The target is an RNA polymerase sigma factor 70 region 4 type 2 domain-containing protein from Eubacteriales.

Target sequence: MKLDDEVLKIIETAVNKAAQDSAKAAHENPSAERNYFRETEILLYNYPALKLKVEQDVEFLFDPESHIVPPNRSKDIVIFSTKGTGSQGLDLDKYTQGVKSSMMRTRQEVIRIERAVETIKDDEYYDVIPMKYWDGLTIEEIAERLGREEKTIRRNKSRLINKLKIMLFGADALG

Starting minibinder sequence: DEEKIRFLRDLISRMKRGERPTRDDIYQIADVIMFLANSNSPLIPKIAALLEEIIALFRKQNQ

All structures here are computed, so every binding outcome is a prediction rather than a measurement.

## Variant 1: D31L+F58I

Problem: The binder's Asp31, on helix 2, forms a salt bridge with target Arg107, and its Phe58, on helix 3, rests against target Glu59 and Phe62. True or false: D31L+F58I is predicted to bind about as well as the start?

Solution: False; predicted binding is worse, and no reliable complex emerges. Losing either the charge pair or the aromatic ring could be responsible. The start remains the working design.

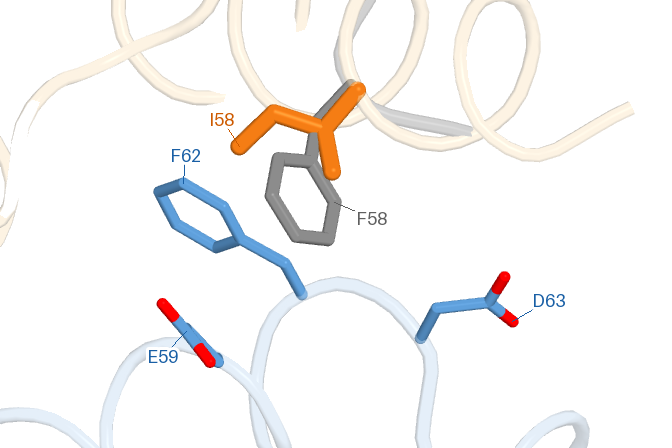
F58I overlaid on the earlier pose near target Glu59, Phe62 and Asp63, with the old side chain gray, the new one orange and target residues blue. Throughout, dashed lines are the polar contacts of just the one model drawn; the description keeps to bonds found in a majority of the models.

## Variant 2: I54W

Problem: Ile54, on binder helix 3, touches target Phe62. Would you expect to regret ordering I54W?

Solution: Probably; modelled binding gets worse. The binder's placement is uncertain, but tryptophan may be too bulky for the space beside that ring.

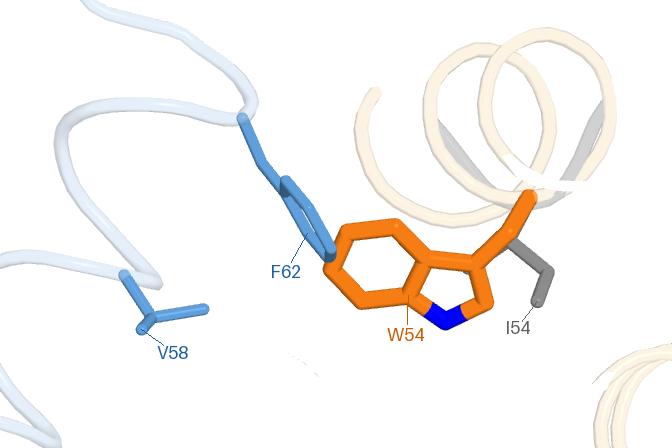
I54W overlaid on the earlier pose, with target Val58 and Phe62.

## Variant 3: N38H

Problem: Asn38, on binder helix 2, only grazes target Met104. Does N38H lose or gain predicted affinity?

Solution: It loses predicted affinity. No dependable pose results, and the faint original contact does not explain why.

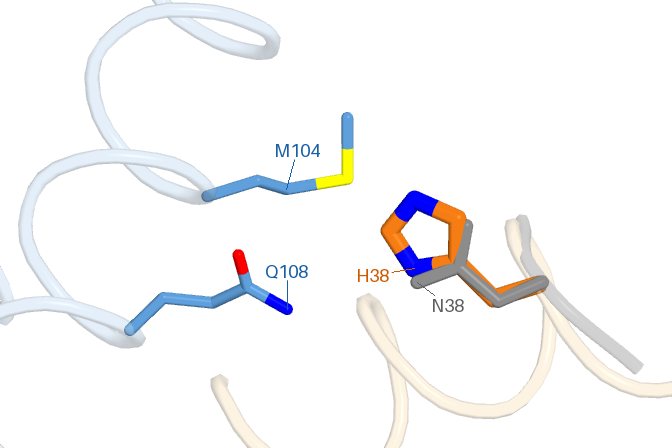
N38H with target Met104 and Gln108.

## Variant 4: Y27F

Problem: Tyr27, on binder helix 2, lies against target Lys51 and Glu55 and hydrogen-bonds to that lysine's backbone. Suppose Y27F were present. Would this be a poorer binder?

Solution: Yes, it is predicted to be poorer, and its contacts are uncertain. Phenylalanine keeps the ring but lacks the hydroxyl, suggesting that hydrogen bonding matters here.

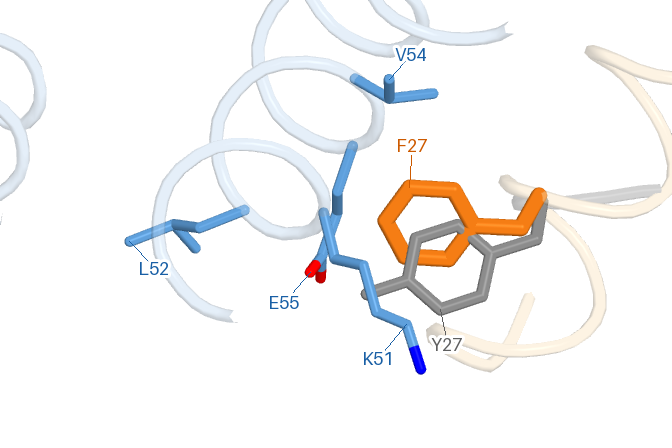
Y27F overlaid on the earlier pose, with target Lys51, Val54 and Glu55.

## Variant 5: Y27E

Problem: Y27E puts a carboxylate where binder Tyr27 meets target Lys51 and Glu55. Could it cost the binder some grip?

Solution: Yes, the predicted grip loosens, with no trustworthy pose. Glutamate might pair with the lysine, but it gives up ring packing and may be repelled by target Glu55.

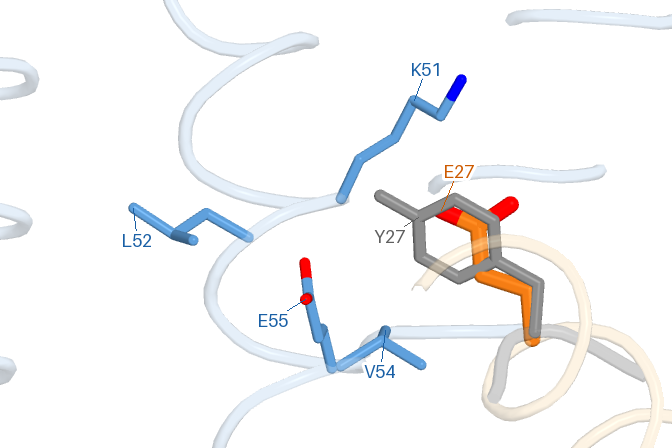
Y27E overlaid on the earlier pose, with target Lys51, Val54 and Glu55.

## Variant 6: I26N

Problem: Ile26, on binder helix 2, sits against target Glu55 and Val58. True or false: the I26N variant and the working design bind about equally in the model?

Solution: False; the variant is predicted to bind worse and cannot be placed reliably. Polar asparagine is probably a poor partner for the valine's nonpolar surface.

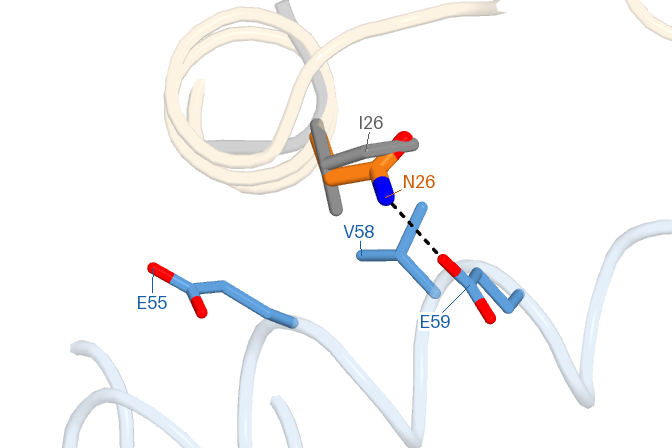
I26N with target Glu55, Val58 and Glu59.

## Variant 7: I55K

Problem: Ile55, on binder helix 3, contacts target Phe62. Is I55K a substitution you would regret ordering?

Solution: No, it improves predicted binding and joins the working design. Lys55 still touches target Phe62, and binder Tyr27 gains contact with target Arg107. Lysine's carbon chain may preserve the packing while its charged tip suits the solvent and this acidic stretch of the target, although no new salt bridge appears.

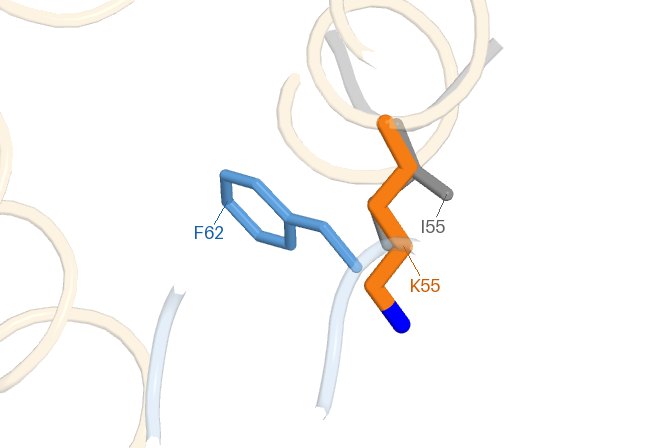
I55K with target Phe62.

## Variant 8: Y27W+A30F

Problem: Binder Tyr27 now touches target Lys51, Val54 and Arg107, while Ala30, a turn along binder helix 2, meets target Met103 and Arg107. Does Y27W+A30F raise or lower affinity?

Solution: Predicted affinity falls sharply, and no convincing complex forms. Enlarging both side chains may hold the helix away from the target, though neither substitution can be blamed alone.

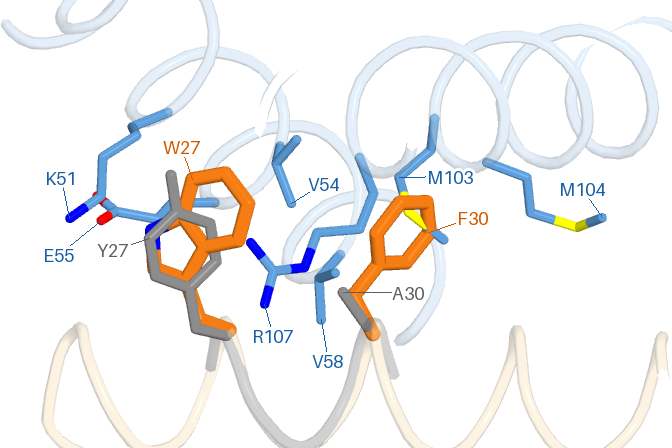
Y27W+A30F overlaid on the earlier pose, with target Lys51, Val54, Glu55, Met103 and Arg107.

## Variant 9: A30V

Problem: Suppose only A30V were present, where the binder's alanine meets target Met103 and Arg107. Would binding be poorer?

Solution: Yes, much poorer in the prediction, with no reliable pose. Valine adds just two methyl groups, so the site probably has little spare room. Its branching also suits a helix less well.

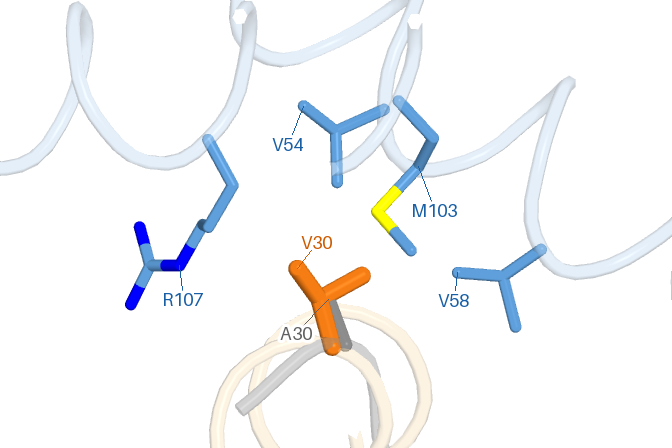
A30V overlaid on the earlier pose, with target Val54, Val58, Met103 and Arg107.

## Variant 10: I26L+I54A

Problem: Binder Ile26 contacts target Glu55 and Val58, and binder Ile54 contacts target Phe62. Could I26L+I54A loosen the grip?

Solution: No, the predicted grip tightens greatly, and both substitutions enter the working design. Leu26 keeps the old contacts and also reaches target Glu59, while Ala54 still touches target Phe62. Binder Tyr27 gains a hydrogen bond to target Glu55, and target Asp63 now contacts binder Phe58 and hydrogen-bonds with binder Asn62. Reshaping one side chain and shrinking the other may let both helices settle more snugly, but their separate contributions are unknown.

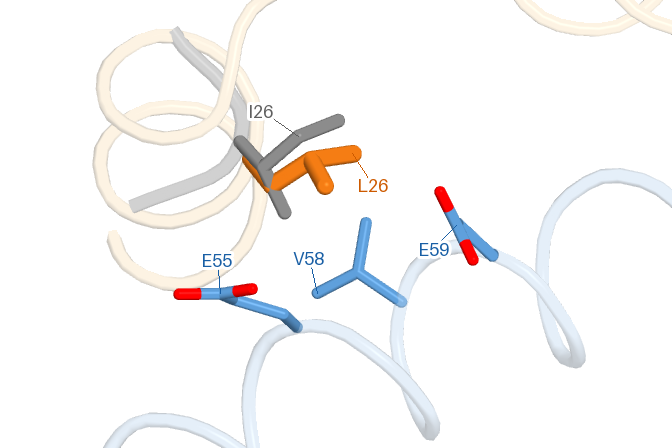
I26L with target Glu55, Val58 and Glu59.

## Variant 11: R59K

Problem: Arg59, on binder helix 3, hydrogen-bonds to the backbone of target Phe62 and leans on Asp63 in a target loop. True or false: R59K leaves predicted binding about equal?

Solution: True, about equal. Lys59 keeps the Asp63 contact without the hydrogen bond, and binder Arg23 comes near the similarly charged target Lys51. That bond seems dispensable when the positive charge remains. The working design retains arginine.

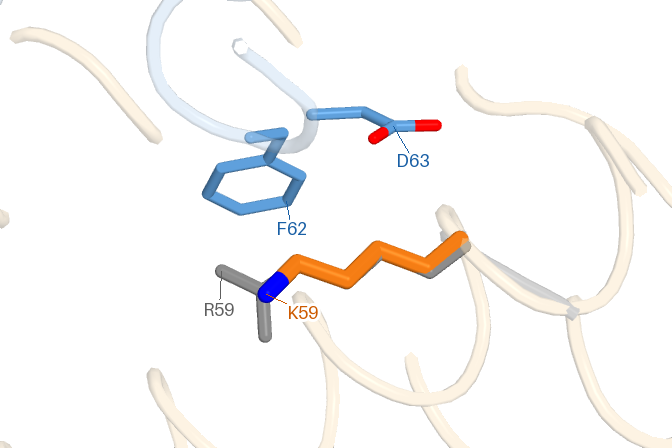
R59K with target Phe62 and Asp63.

## Variant 12: M34Q

Problem: Met34, on binder helix 2, nestles against target Met104 and Arg107. Would ordering M34Q be a cause for regret?

Solution: Probably; computed binding worsens. Gln34 still touches Met104 and hydrogen-bonds to Arg107, but binder Tyr27 loses its bond to target Glu55, and binder Ala30 loses contact with Arg107. The new polar bond apparently cannot make up for methionine's hydrophobic packing and these nearby losses.

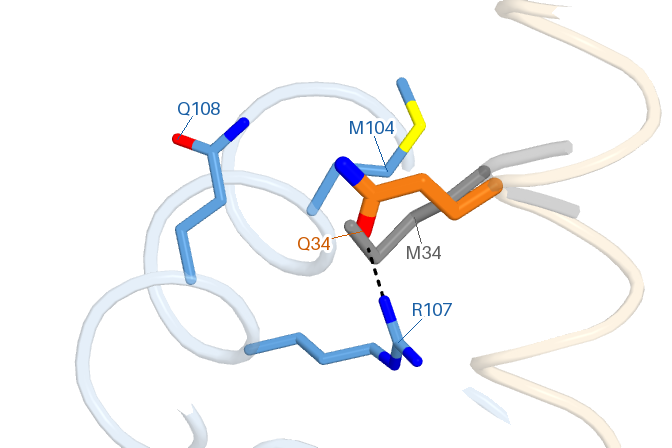
M34Q with target Met104, Arg107 and Gln108.

## Variant 13: L26V+D31G

Problem: Binder Leu26 spans target Glu55, Val58 and Glu59, and binder Asp31 pairs with target Arg107. Can you tell whether L26V+D31G loses or gains affinity?

Solution: It loses a great deal of predicted affinity. Val26 falls short of Glu59, and Gly31 hardly meets Arg107. Binder Tyr27 picks up target Val110 but loses its Glu55 hydrogen bond, and binder Ala30 parts from Arg107. Shorter reach, the missing salt bridge and glycine's flexibility in a helix could all contribute.

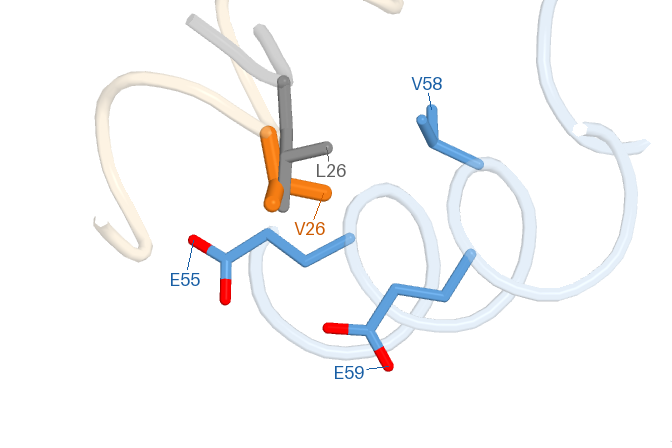
L26V with target Glu55, Val58 and Glu59.

## Variant 14: D31G+N62W

Problem: Binder Asp31 pairs with target Arg107, and Asn62, on binder helix 3, hydrogen-bonds to target Asp63. With D31G+N62W, would this become a poorer binder?

Solution: Yes, a far poorer one in the model. Gly31 only brushes Arg107, and Trp62 finds no lasting partner. Binder Tyr27 trades target Glu55 for Val110, while binder Arg20 gains a salt bridge with target Glu59. The lost polar links probably outweigh that gain, though the two substitutions' effects cannot be separated.

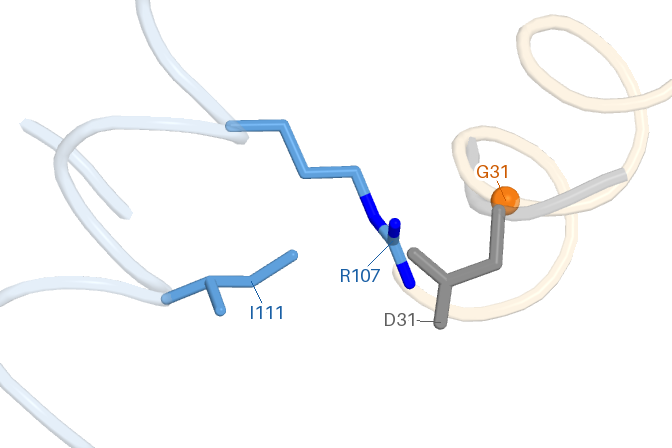
D31G with target Arg107 and Ile111.

## Variant 15: N38D+F58L

Problem: Binder Asn38 now has no consistent target contact, whereas binder Phe58 covers target Glu59, Phe62 and Asp63. Could N38D+F58L weaken the binder's hold?

Solution: Yes, the modelled hold weakens greatly. Asp38 remains unengaged, and Leu58 touches only Phe62. Reduced packing is a plausible cause, but this pair cannot rule out an effect of the added charge.

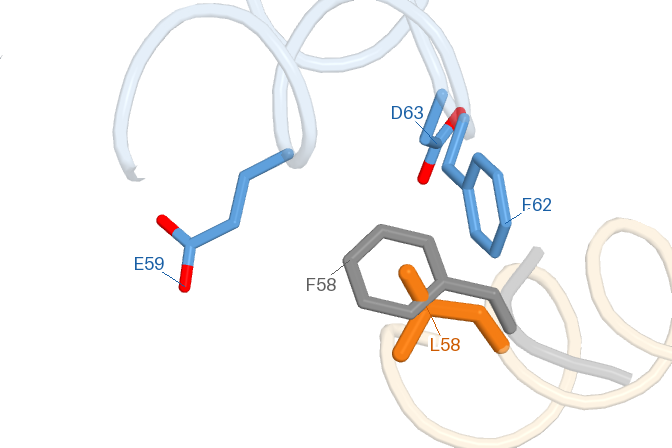
F58L with target Glu59, Phe62 and Asp63.

## Variant 16: D31L

Problem: D31L alone replaces the binder's salt-bridge partner for target Arg107. True or false: predicted binding stays about the same?

Solution: False; predicted binding is worse. Leu31 lies against target Arg107 and Ile111, and binder Tyr27 gains a backbone hydrogen bond with Arg107. These contacts appear to be worth less than the charge pair they replace.

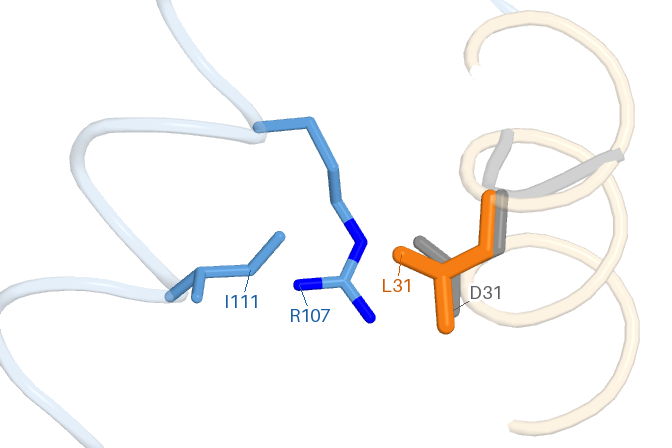
D31L with target Arg107 and Ile111.

## Variant 17: I29F

Problem: Ile29, on binder helix 2, fits against target Val58 and Phe62. Would you regret choosing I29F?

Solution: Probably; predicted binding gets much worse. Phe29 touches the same residues, but binder Ala54 loses contact with target Phe62. The larger ring may crowd the spot where both binder helices meet the target.

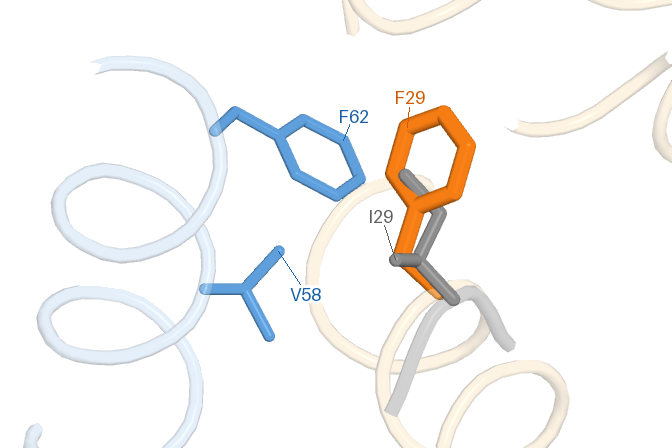
I29F with target Val58 and Phe62.

## Variant 18: F58L

Problem: F58L alone swaps out the binder ring lying across target Glu59, Phe62 and Asp63. Is affinity lost or gained?

Solution: Much predicted affinity is lost. Leu58 retains only Phe62, which binder Ala54 no longer touches. This substitution is thus sufficient for a large drop without N38D, probably because leucine cannot cover the same breadth of surface.

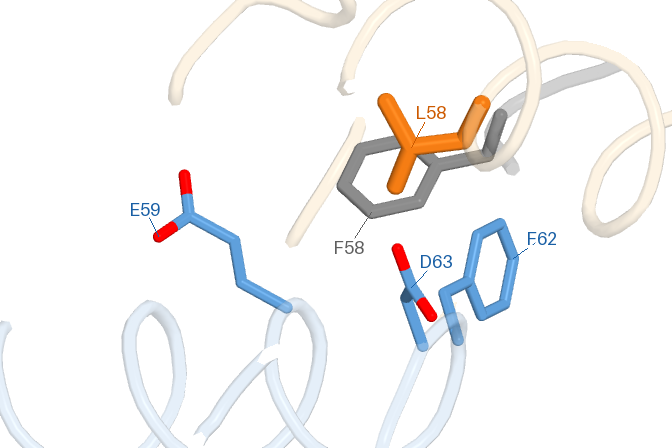
F58L with target Glu59, Phe62 and Asp63.

## Variant 19: R59F

Problem: Binder Arg59 bonds to the backbone of target Phe62 and touches target Asp63. Suppose R59F were present. Would binding suffer?

Solution: Yes, predicted binding suffers badly. Phe59 touches Asp63 but makes no hydrogen bond. Lysine also lacks that bond and is tolerated, so the likelier cause is the lost positive charge or a rigid ring at a polar site.

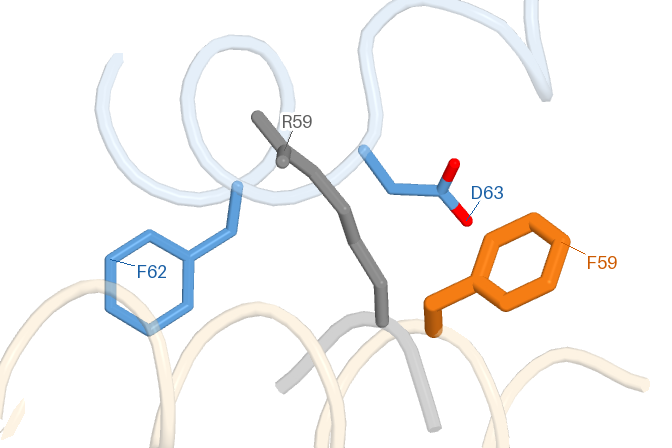
R59F with target Phe62 and Asp63.

## The resulting design

The best design overall is variant 10, carrying I26L+I54A+I55K, and it is predicted to bind far better than the start.

Final sequence: DEEKIRFLRDLISRMKRGERPTRDDLYQIADVIMFLANSNSPLIPKIAALLEEAKALFRKQNQ

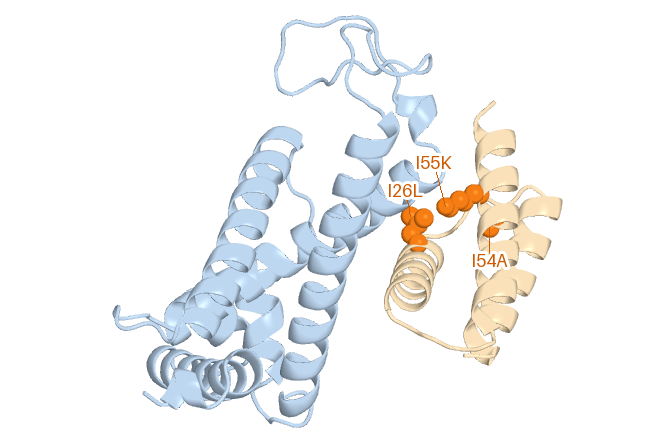
The final complex, with the target pale blue, the binder pale orange and the side chains of I26L+I54A+I55K as orange spheres.

## What this target wants

On binder helix 2, the predictions favor closely fitted nonpolar side chains: Leu26 and Ile29 against target Val58, a small Ala30 against target Met103, and Met34 against target Met104. They also favor the ring and hydroxyl of binder Tyr27 beside target Lys51 and Glu55, and the negative charge of binder Asp31 opposite target Arg107. The binder's Arg23, Ile33 and Ala37, and Leu51 on helix 3, also make contacts but are untested.

Binder helix 3 gathers around target Phe62 and Asp63. Here the predictions favor a small residue at 54 (tested only alongside Leu26), lysine at 55, phenylalanine at 58 and a positive charge at 59, with Asn62 supplying a hydrogen bond.

The predictions argue against extra bulk at binder positions 29, 30 and 54, polar amides at 26 and 34, histidine at 38, a smaller aliphatic side chain at 58, and removing the charge at 31 or 59.